Client: An arginine on one of the target's strands offers a positive charge amid a cluster of serines and threonines, and a helical minibinder lies across it. The target is a SpoVT-AbrB domain-containing protein from Acidobacteriota.

Target sequence: MPFEKYVPVKPRKPAEATVRKTGTISIPRHFLADHDLANAAFVTLHFDKDRKLVGLKPTSDPREEGAAKLAHRQRSSSVVARSFFDYFRVPLAATRHCPLSFDAAEGMLVIALGDIRRRPGRRRSRA

Starting binder: HNYLRRKRRREMRKVYKKFFLELFNAGYSSDESLDLIYVVFKPEMEESDALYMLDVEEAAEKAAQ

Backbone model:
Amino acid sequence: MPFEKYVPVKPRKPAEATVRKTGTISIPRHFLADHDLANAAFVTLHFDKDRKLVGLKPTSDPREEGAAKLAHRQRSSSVVARSFFDYFRVPLAATRHCPLSFDAAEGMLVIALGDIRRRPGRRRSRA
Amino acid sequence: HNYLRRKRRREMRKVYKKFFLELFNAGYSSDESLDLIYVVFKPEMEESDALYMLDVEEAAEKAAQ
């Protein structure tokens, strides 16, 4: 009988997207890399009103209706979404760090807006 | 018209950057610093300025390592 490799489950810290007061959404570059999206240039924007979820669906077609540029920076990648949040009447009282996941069945990044009334701390977290 | 608009934008970006760095160096988080700048300078602050400020944030955070 062949040897079976033991791969222990390691705890991972939850990934977060930053939903900024300006309406810009930022995604950590390492999260995109983990899901083979490091070179994705465009996304479409989707909203689930009942669950308060934002979906970012990568597209390679810049002419796709609703395609928005995903701007890659050194540490994060960003999409301008002010008009999207205005259209769906999502309040942006302060910048928030929201749970981020990848829905493989839908092929999209999913951002849970959750309790958007919470304020960020006055000092940057060091941990 | 485009020349004057671009010149105004460059001048205002210097103001945004200076204000951000003063807050950040005083110990405020980058999130609080950027939020305050947006509040103070809207509606004048355009989407491209918000993206510019992300570059300012990343540089400041790198320098603070």

Consultant: That is the target's Arg20. Every structure and outcome here comes from a prediction model, with no measurement of binding behind it. Each mutant builds on the running best and is compared with it.

Client: Take L54D. The binder's Leu54, in helix 3, rests against Arg20.

Consultant: Computed binding goes up, and this becomes the running best. Asp54 forms a salt bridge with Arg20 and hydrogen bonds with the target's Ser26 and Ser78, while the binder's Glu57 loses its own bridge to Arg20. A carboxylate probably suits this polar patch better than leucine, which can answer neither the charge nor the hydroxyls.

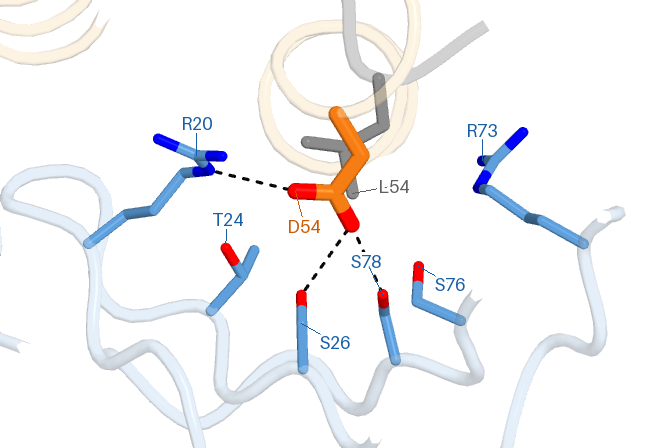
L54D beside target Arg20, Ser26 and Ser78, with the old side chain gray, the new one orange and target residues blue. These views use one predicted model apiece and draw its polar contacts as dashes; the text follows the consensus of the predictions, so the two can differ.

Client: What about F24I? Phe24, in the binder's helix 1, lies against Arg123 and Arg124 in the target's tail.

Consultant: It is predicted to bind far more weakly. Ile24 makes no lasting contact, and the binder's Ser29 and Ser30 lose hydrogen bonds to the tail. A flat ring can stack against arginine, which may be what isoleucine lacks.

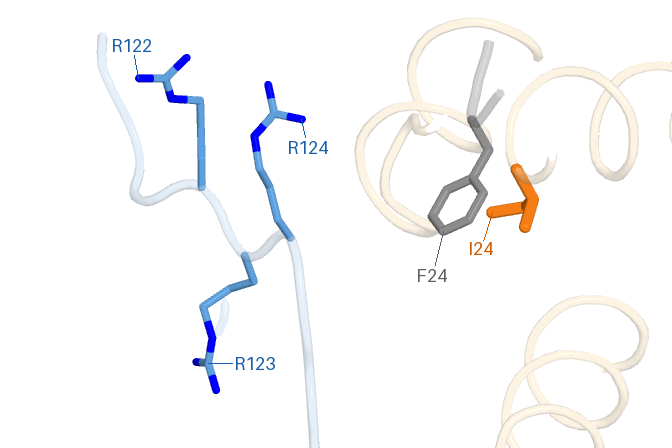
F24I with target Arg122, Arg123 and Arg124.

Client: And D31L with D55F? The binder's Asp31, in helix 2, pairs with target Arg20, hydrogen bonds to His97 and touches Thr95 and Pro120. Its Asp55, in helix 3, pairs with target Arg73.

Consultant: That mutant is much less likely to bind, by the model, which cannot place it reliably. Removing negative charges that face arginines is a plausible cause, though the blame cannot be divided between the substitutions.

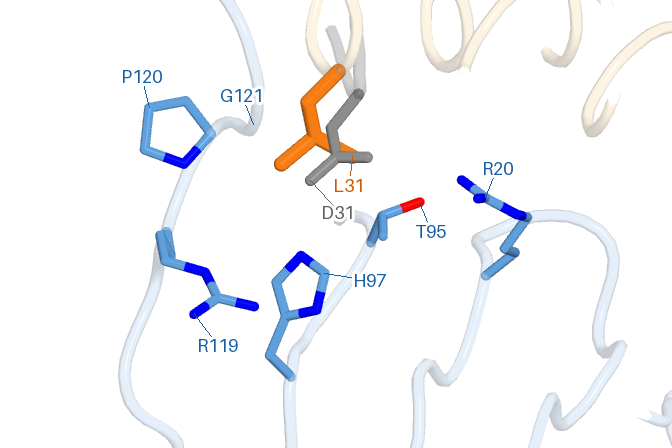
D31L overlaid on the earlier design's pose, near target Arg20, Thr95 and His97.

Client: How do N25Q and L34H fare? The binder's Asn25, in helix 1, just grazes target Arg124, and its Leu34, in helix 2, grazes Arg20.

Consultant: Computed binding drops steeply, and no dependable arrangement emerges. Such faint contacts do little to explain it.

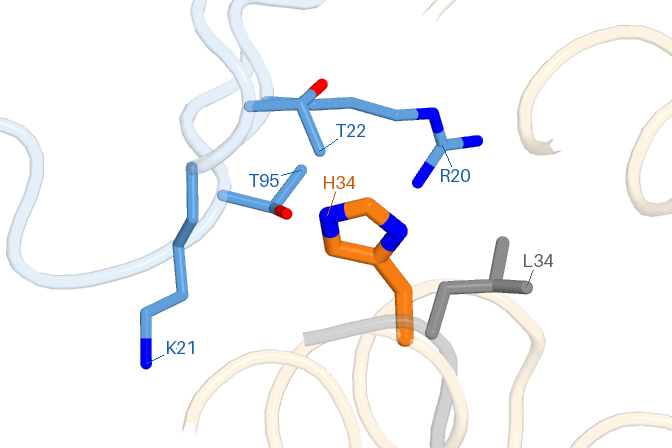
L34H near target Arg20, Lys21, Thr22 and Thr95.

Client: Suppose those same lightly touching positions turn aromatic, with N25Y and L34F.

Consultant: This pair also underperforms badly in silico, with its placement uncertain. One or both positions may have little tolerance for larger side chains, but neither is changed alone.

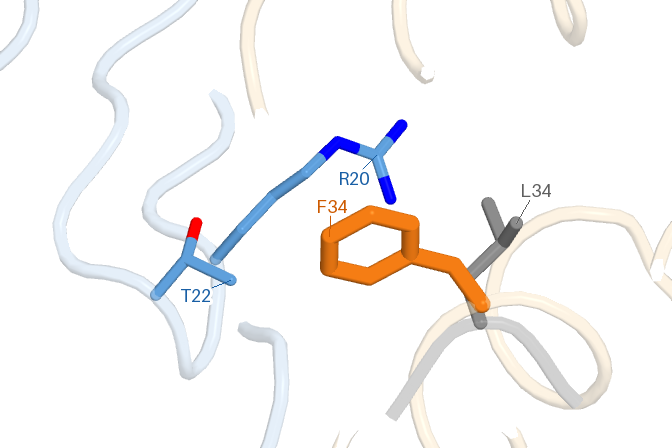
L34F near target Arg20 and Thr22.

Client: Consider S29K with D31S. The binder's loop residue Ser29 hydrogen bonds to the backbone of target Pro120 and touches Arg123. Asp31 has its links to Arg20, Thr95, His97 and Pro120.

Consultant: The mutant is far inferior by the score, and the model settles on no trustworthy complex. Adding a positive charge while removing a negative one probably sits poorly with so many target arginines.

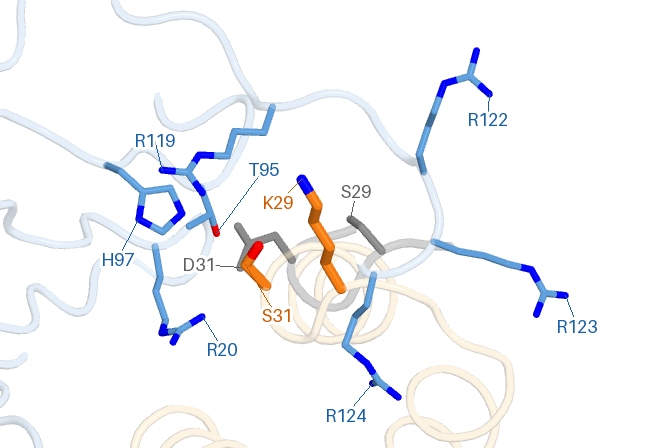
S29K and D31S with target Arg20, His97, Arg122 and Arg123.

Client: What does Y28F do? Tyr28, in the same binder loop, only brushes target Arg123.

Consultant: Computed binding falls sharply. Phe28 has no persistent partner, and the binder loses its Phe24 contact with Arg123 and its Ser29 contacts with Pro120. The missing hydroxyl might help shape the loop, but that is a guess.

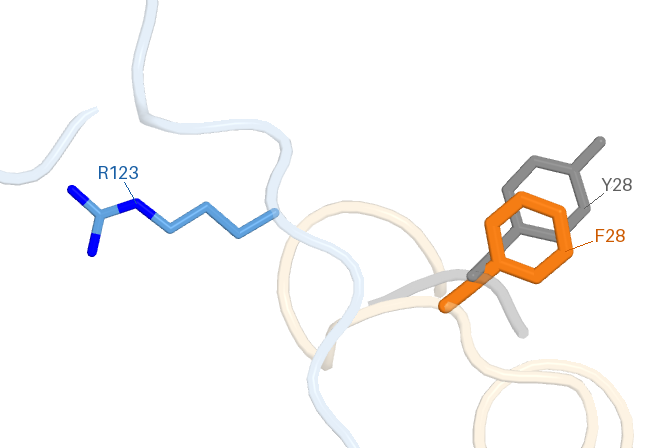
Y28F beside target Arg123.

Client: Then S30A with L51K? The binder's Ser30, in helix 2, hydrogen bonds to the backbone of target Arg122. Its Leu51, in helix 3, sits on target Ser78 and Val80.

Consultant: By the model, it is far less likely to bind, and its position is unresolved. Lysine would bring charge to a hydrophobic contact near the target's Arg73, while alanine removes a hydroxyl. Either could matter.

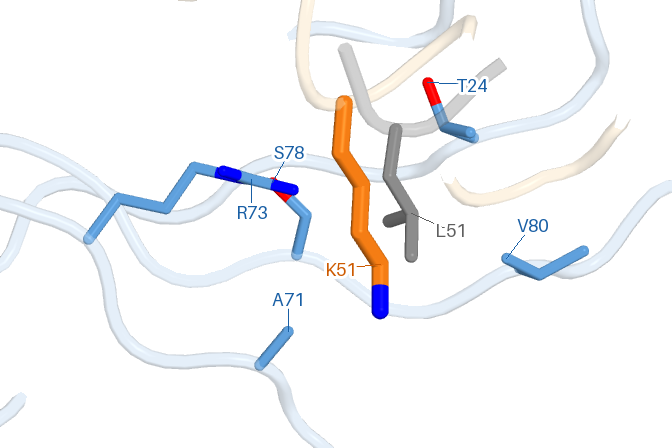
L51K superimposed on the earlier design's pose, near target Arg73, Ser78 and Val80.

Client: And S29R with S30A, replacing both binder serines that bond to the tail's backbone?

Consultant: Predicted binding is much weaker, with no convincing way of docking. Arg29 might be repelled by the tail's arginines, although the loss of either serine could also contribute.

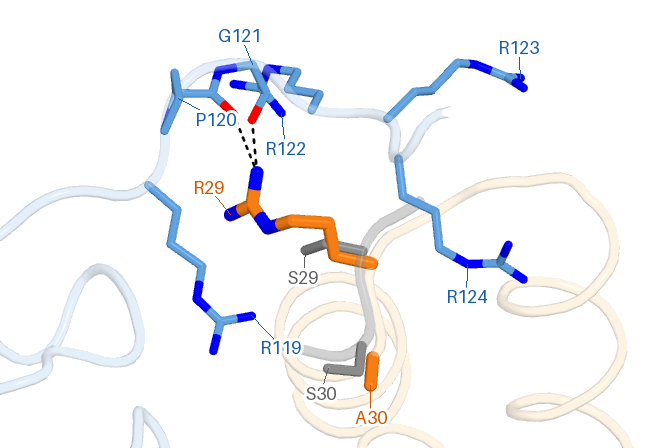
S29R and S30A with target Pro120, Arg122 and Arg123.

Client: F24E with G27D brings acids to that region. Phe24 leans on target Arg123 and Arg124, and the binder's loop residue Gly27 makes a backbone hydrogen bond to Arg123.

Consultant: It underperforms by a wide margin in silico, and the model is unsure where it sits. Opposite charge alone seems insufficient. The binder gives up both a ring and a glycine, whose backbone freedom the loop may need.

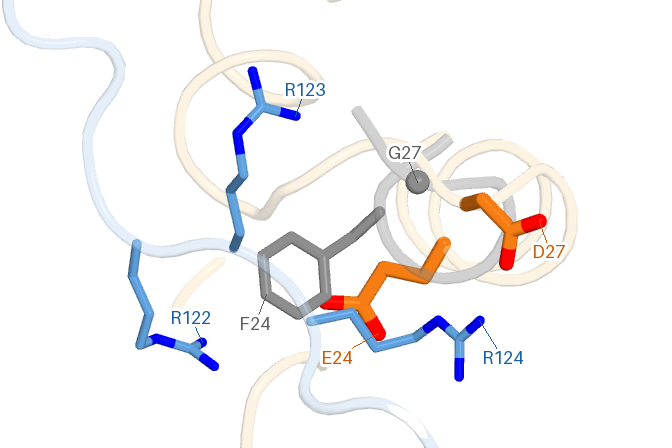
F24E and G27D laid onto the earlier design's pose, beside target Arg122, Arg123 and Arg124.

Client: What if F24L puts leucine in place of the ring that meets those arginines?

Consultant: Computed binding goes down a long way. The binder shifts, Leu24 finds no stable contact, and Ser29 and Ser30 lose bonds to the tail. As with isoleucine, being hydrophobic does not appear to be enough.

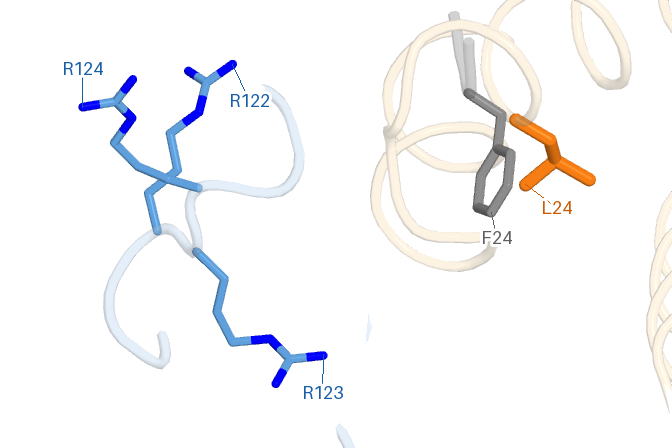
F24L with target Arg122, Arg123 and Arg124.

Client: Now combine F24L with S29D, which also replaces the serine touching target Pro120 and Arg123.

Consultant: It is inferior to the running best by the score, though less severely than F24L alone. The binder again shifts and Leu24 stays disengaged, but Asp29 forms a salt bridge with Arg123. That bridge may recover part of the loss.

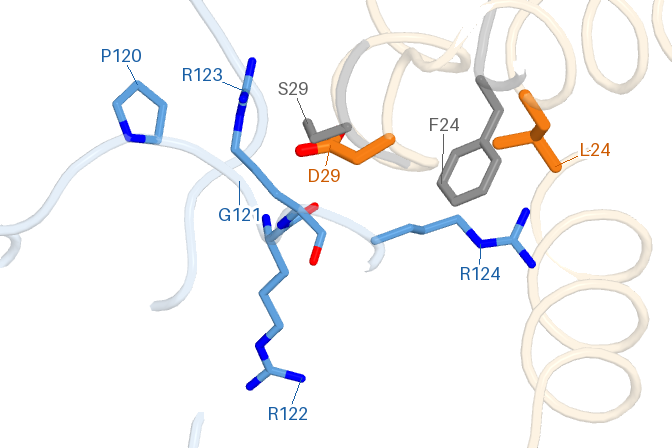
F24L and S29D with target Pro120, Arg122, Arg123 and Arg124.

Client: How about F24Q, a neutral polar side chain where the ring meets Arg123 and Arg124?

Consultant: It is predicted to bind much more weakly and has no reliable placement. Every replacement here removes the aromatic ring, which suggests the ring matters, whether for stacking or for the binder's own shape.

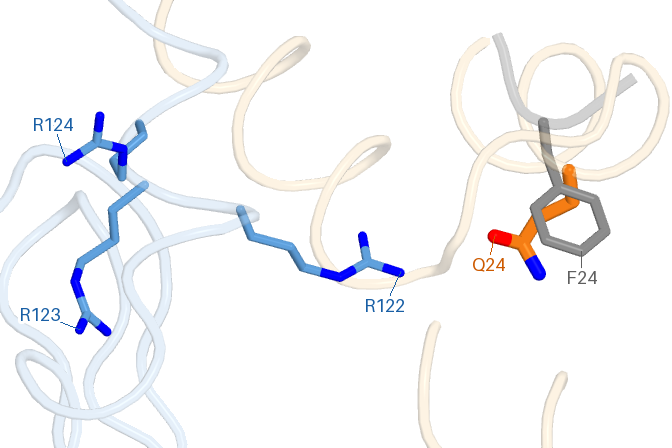
F24Q with target Arg122, Arg123 and Arg124.

Client: Take Y38V with K62N. The binder's Tyr38, in helix 2, lies on target Lys21 and Thr22. Its Lys62, in helix 3, has no regular partner.

Consultant: This mutant outperforms the running best in silico and takes its place, so both substitutions join Asp54. Val38 still touches Lys21 and Thr22, Asn62 hydrogen bonds to target Gln74 and Arg75, and the binder's Glu47 gains contacts with target Arg82 and Ser83. A neutral amide plausibly suits Arg75 better than lysine does, but neither substitution is isolated. Ser29 and Ser30 lose tail bonds here too, so that loss alone cannot explain the earlier setbacks.

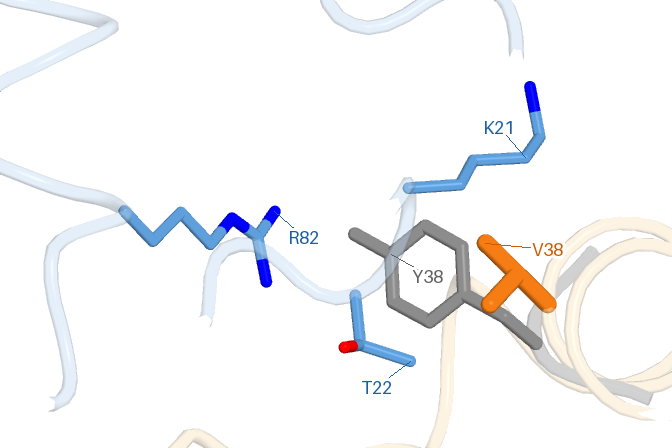
Y38V with target Lys21, Thr22 and Arg82.

Client: What does Y28F do in this background, where the binder's Tyr28 has no consistent target contact?

Consultant: Computed binding goes down markedly. Phe28 now touches target Arg122, but in helix 3, Leu51 and Asp55 lose contacts with target Arg73, and Glu58 loses a bond to target Gln74. The hydroxyl seems to matter indirectly in both backgrounds, though the contacts do not show how.

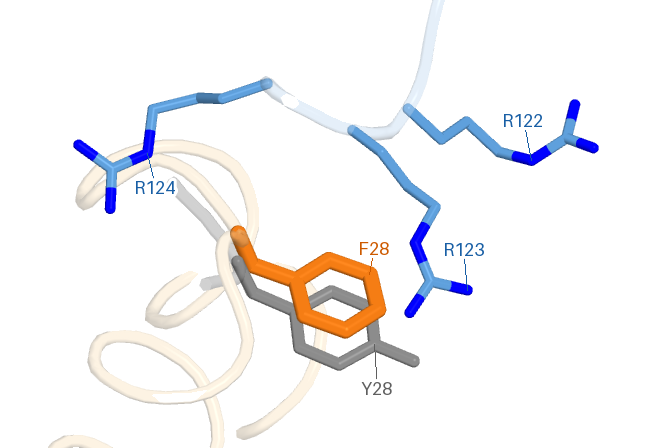
Y28F with target Arg122, Arg123 and Arg124.

Client: And E47K with A64Q? The binder's Glu47, in helix 3, touches target Val80 and Arg82 and hydrogen bonds to Ser83. Its Ala64 has only a glancing contact with target Arg124.

Consultant: The model rates it far less likely to bind and offers no credible complex. Reversing a charge beside Arg82 is the natural suspect, though Gln64 cannot be cleared.

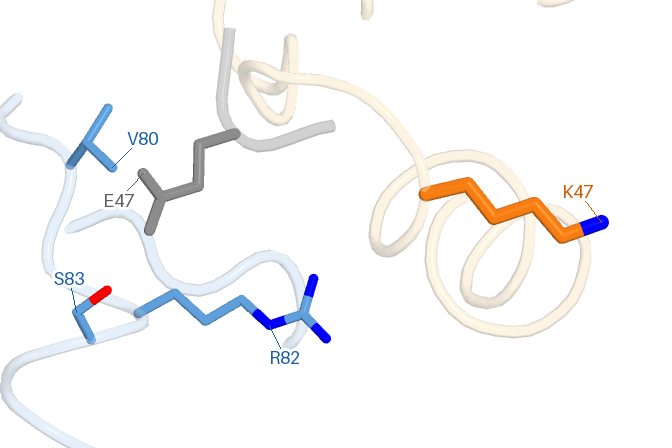
E47K overlaid on the earlier design's pose, near target Val80, Arg82 and Ser83.

Client: What about V38Y with E57L? The binder's Val38 touches target Lys21 and Thr22, and its Glu57, in helix 3, is again salt-bridged to Arg20.

Consultant: It is predicted to bind more tightly and becomes the running best, keeping Asp54 and Asn62. The restored Tyr38 holds those contacts and adds a hydrogen bond to target Arg82, while Leu57 lies against Arg20. With Asp31 and Asp54 already pairing with that arginine, another acid may be dispensable. The gain could come from either substitution or both.

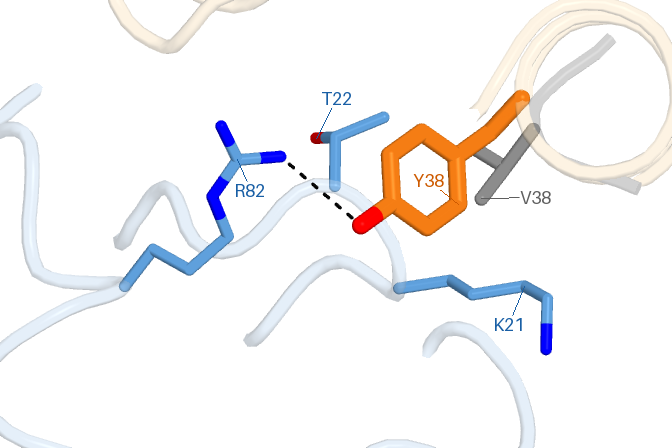
V38Y with target Lys21, Thr22 and Arg82.

Client: Consider E46S with D54H. Glu46, in a binder loop, skims target Arg82. Asp54 now pairs with Arg20 and hydrogen bonds to target Thr24 and Ser78.

Consultant: That is greatly inferior by the score. His54 keeps the Ser78 bond but loses Arg20 and Thr24, Ser46 makes no lasting contact, and Glu47 lets go of Ser83. Losing the carboxylate at 54 probably hurts, although Ser46 may share the responsibility.

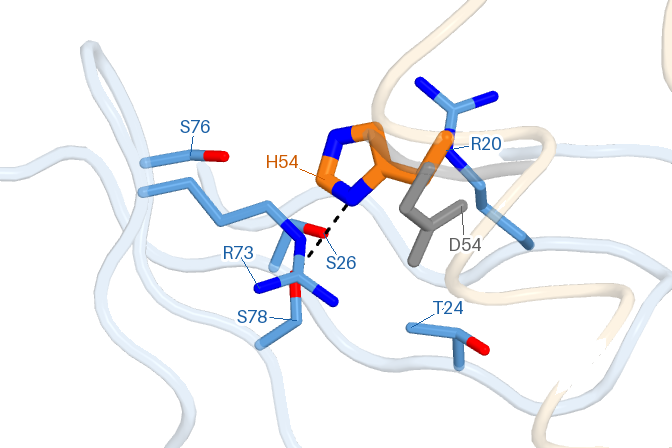
D54H with target Arg20, Thr24 and Ser78.

Client: And D35N with D54E? The binder's Asp35, in helix 2, touches target Lys21 and hydrogen bonds to both the side chain and backbone of Thr95. Asp54 engages Arg20, Thr24 and Ser78.

Consultant: Computed binding goes down heavily, conservative as both substitutions look. Asn35 loses Thr95 and hardly reaches Lys21. Glu54 keeps the Arg20 salt bridge but loses the hydrogen bonds to Thr24 and Ser78. Charge at 35 and short reach at 54 may both count, but their effects are not separated.

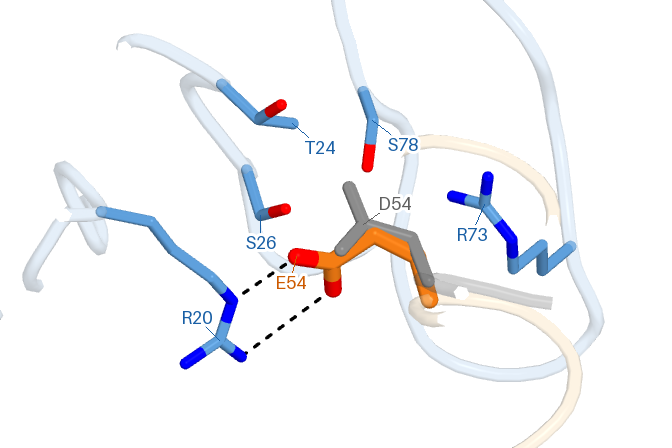
D54E with target Arg20, Thr24, Arg73 and Ser78.

Client: Which design comes out best overall?

Consultant: The one carrying L54D, E57L and K62N, with Tyr38 back as it began. It is far superior to the start by the score, and its interface is predicted with confidence.

Final binder: HNYLRRKRRREMRKVYKKFFLELFNAGYSSDESLDLIYVVFKPEMEESDALYMDDVLEAAENAAQ

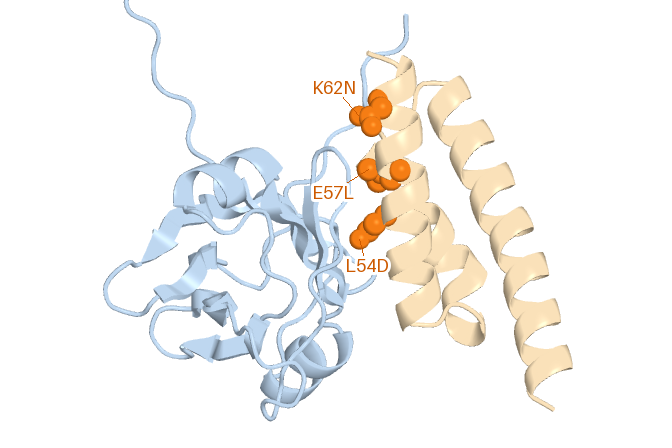
The whole final complex, with the target pale blue, the binder pale orange and the side chains that differ from the start as orange spheres.

Client: So what does this target want from a binder?

Consultant: The predictions favor well-placed acids on helices 2 and 3, facing a positively charged surface. The clearest case is the binder's Asp54, which meets the target's Arg20 and the hydroxyls nearby. Asp31 also serves Arg20 along with His97, Asp35 serves Lys21 and Thr95, Glu47 serves Arg82 and Ser83, Asp55 serves Arg73, and Glu58 bonds to the stretch from Gln74 to Ser76.

Around those acids, the favored design has hydrophobic contacts from Leu34 to target Thr22, Val39 to Lys21, Leu51 to Ala71 and Val80, and Leu57 to Arg20. Its Tyr38 covers the target's Lys21 and Thr22 and bonds to Arg82, while Asn62 offers a neutral amide to Gln74 and Arg75. Much of this rests on modelled contacts and paired substitutions, so individual contributions remain uncertain.

The predictions argue against adding positive charge at the interface, stripping the acids from helix 2 or position 54, or assuming that similar side chains are interchangeable. They also favor keeping the binder's Phe24 and Tyr28, even though neither has a steady target contact in the final complex.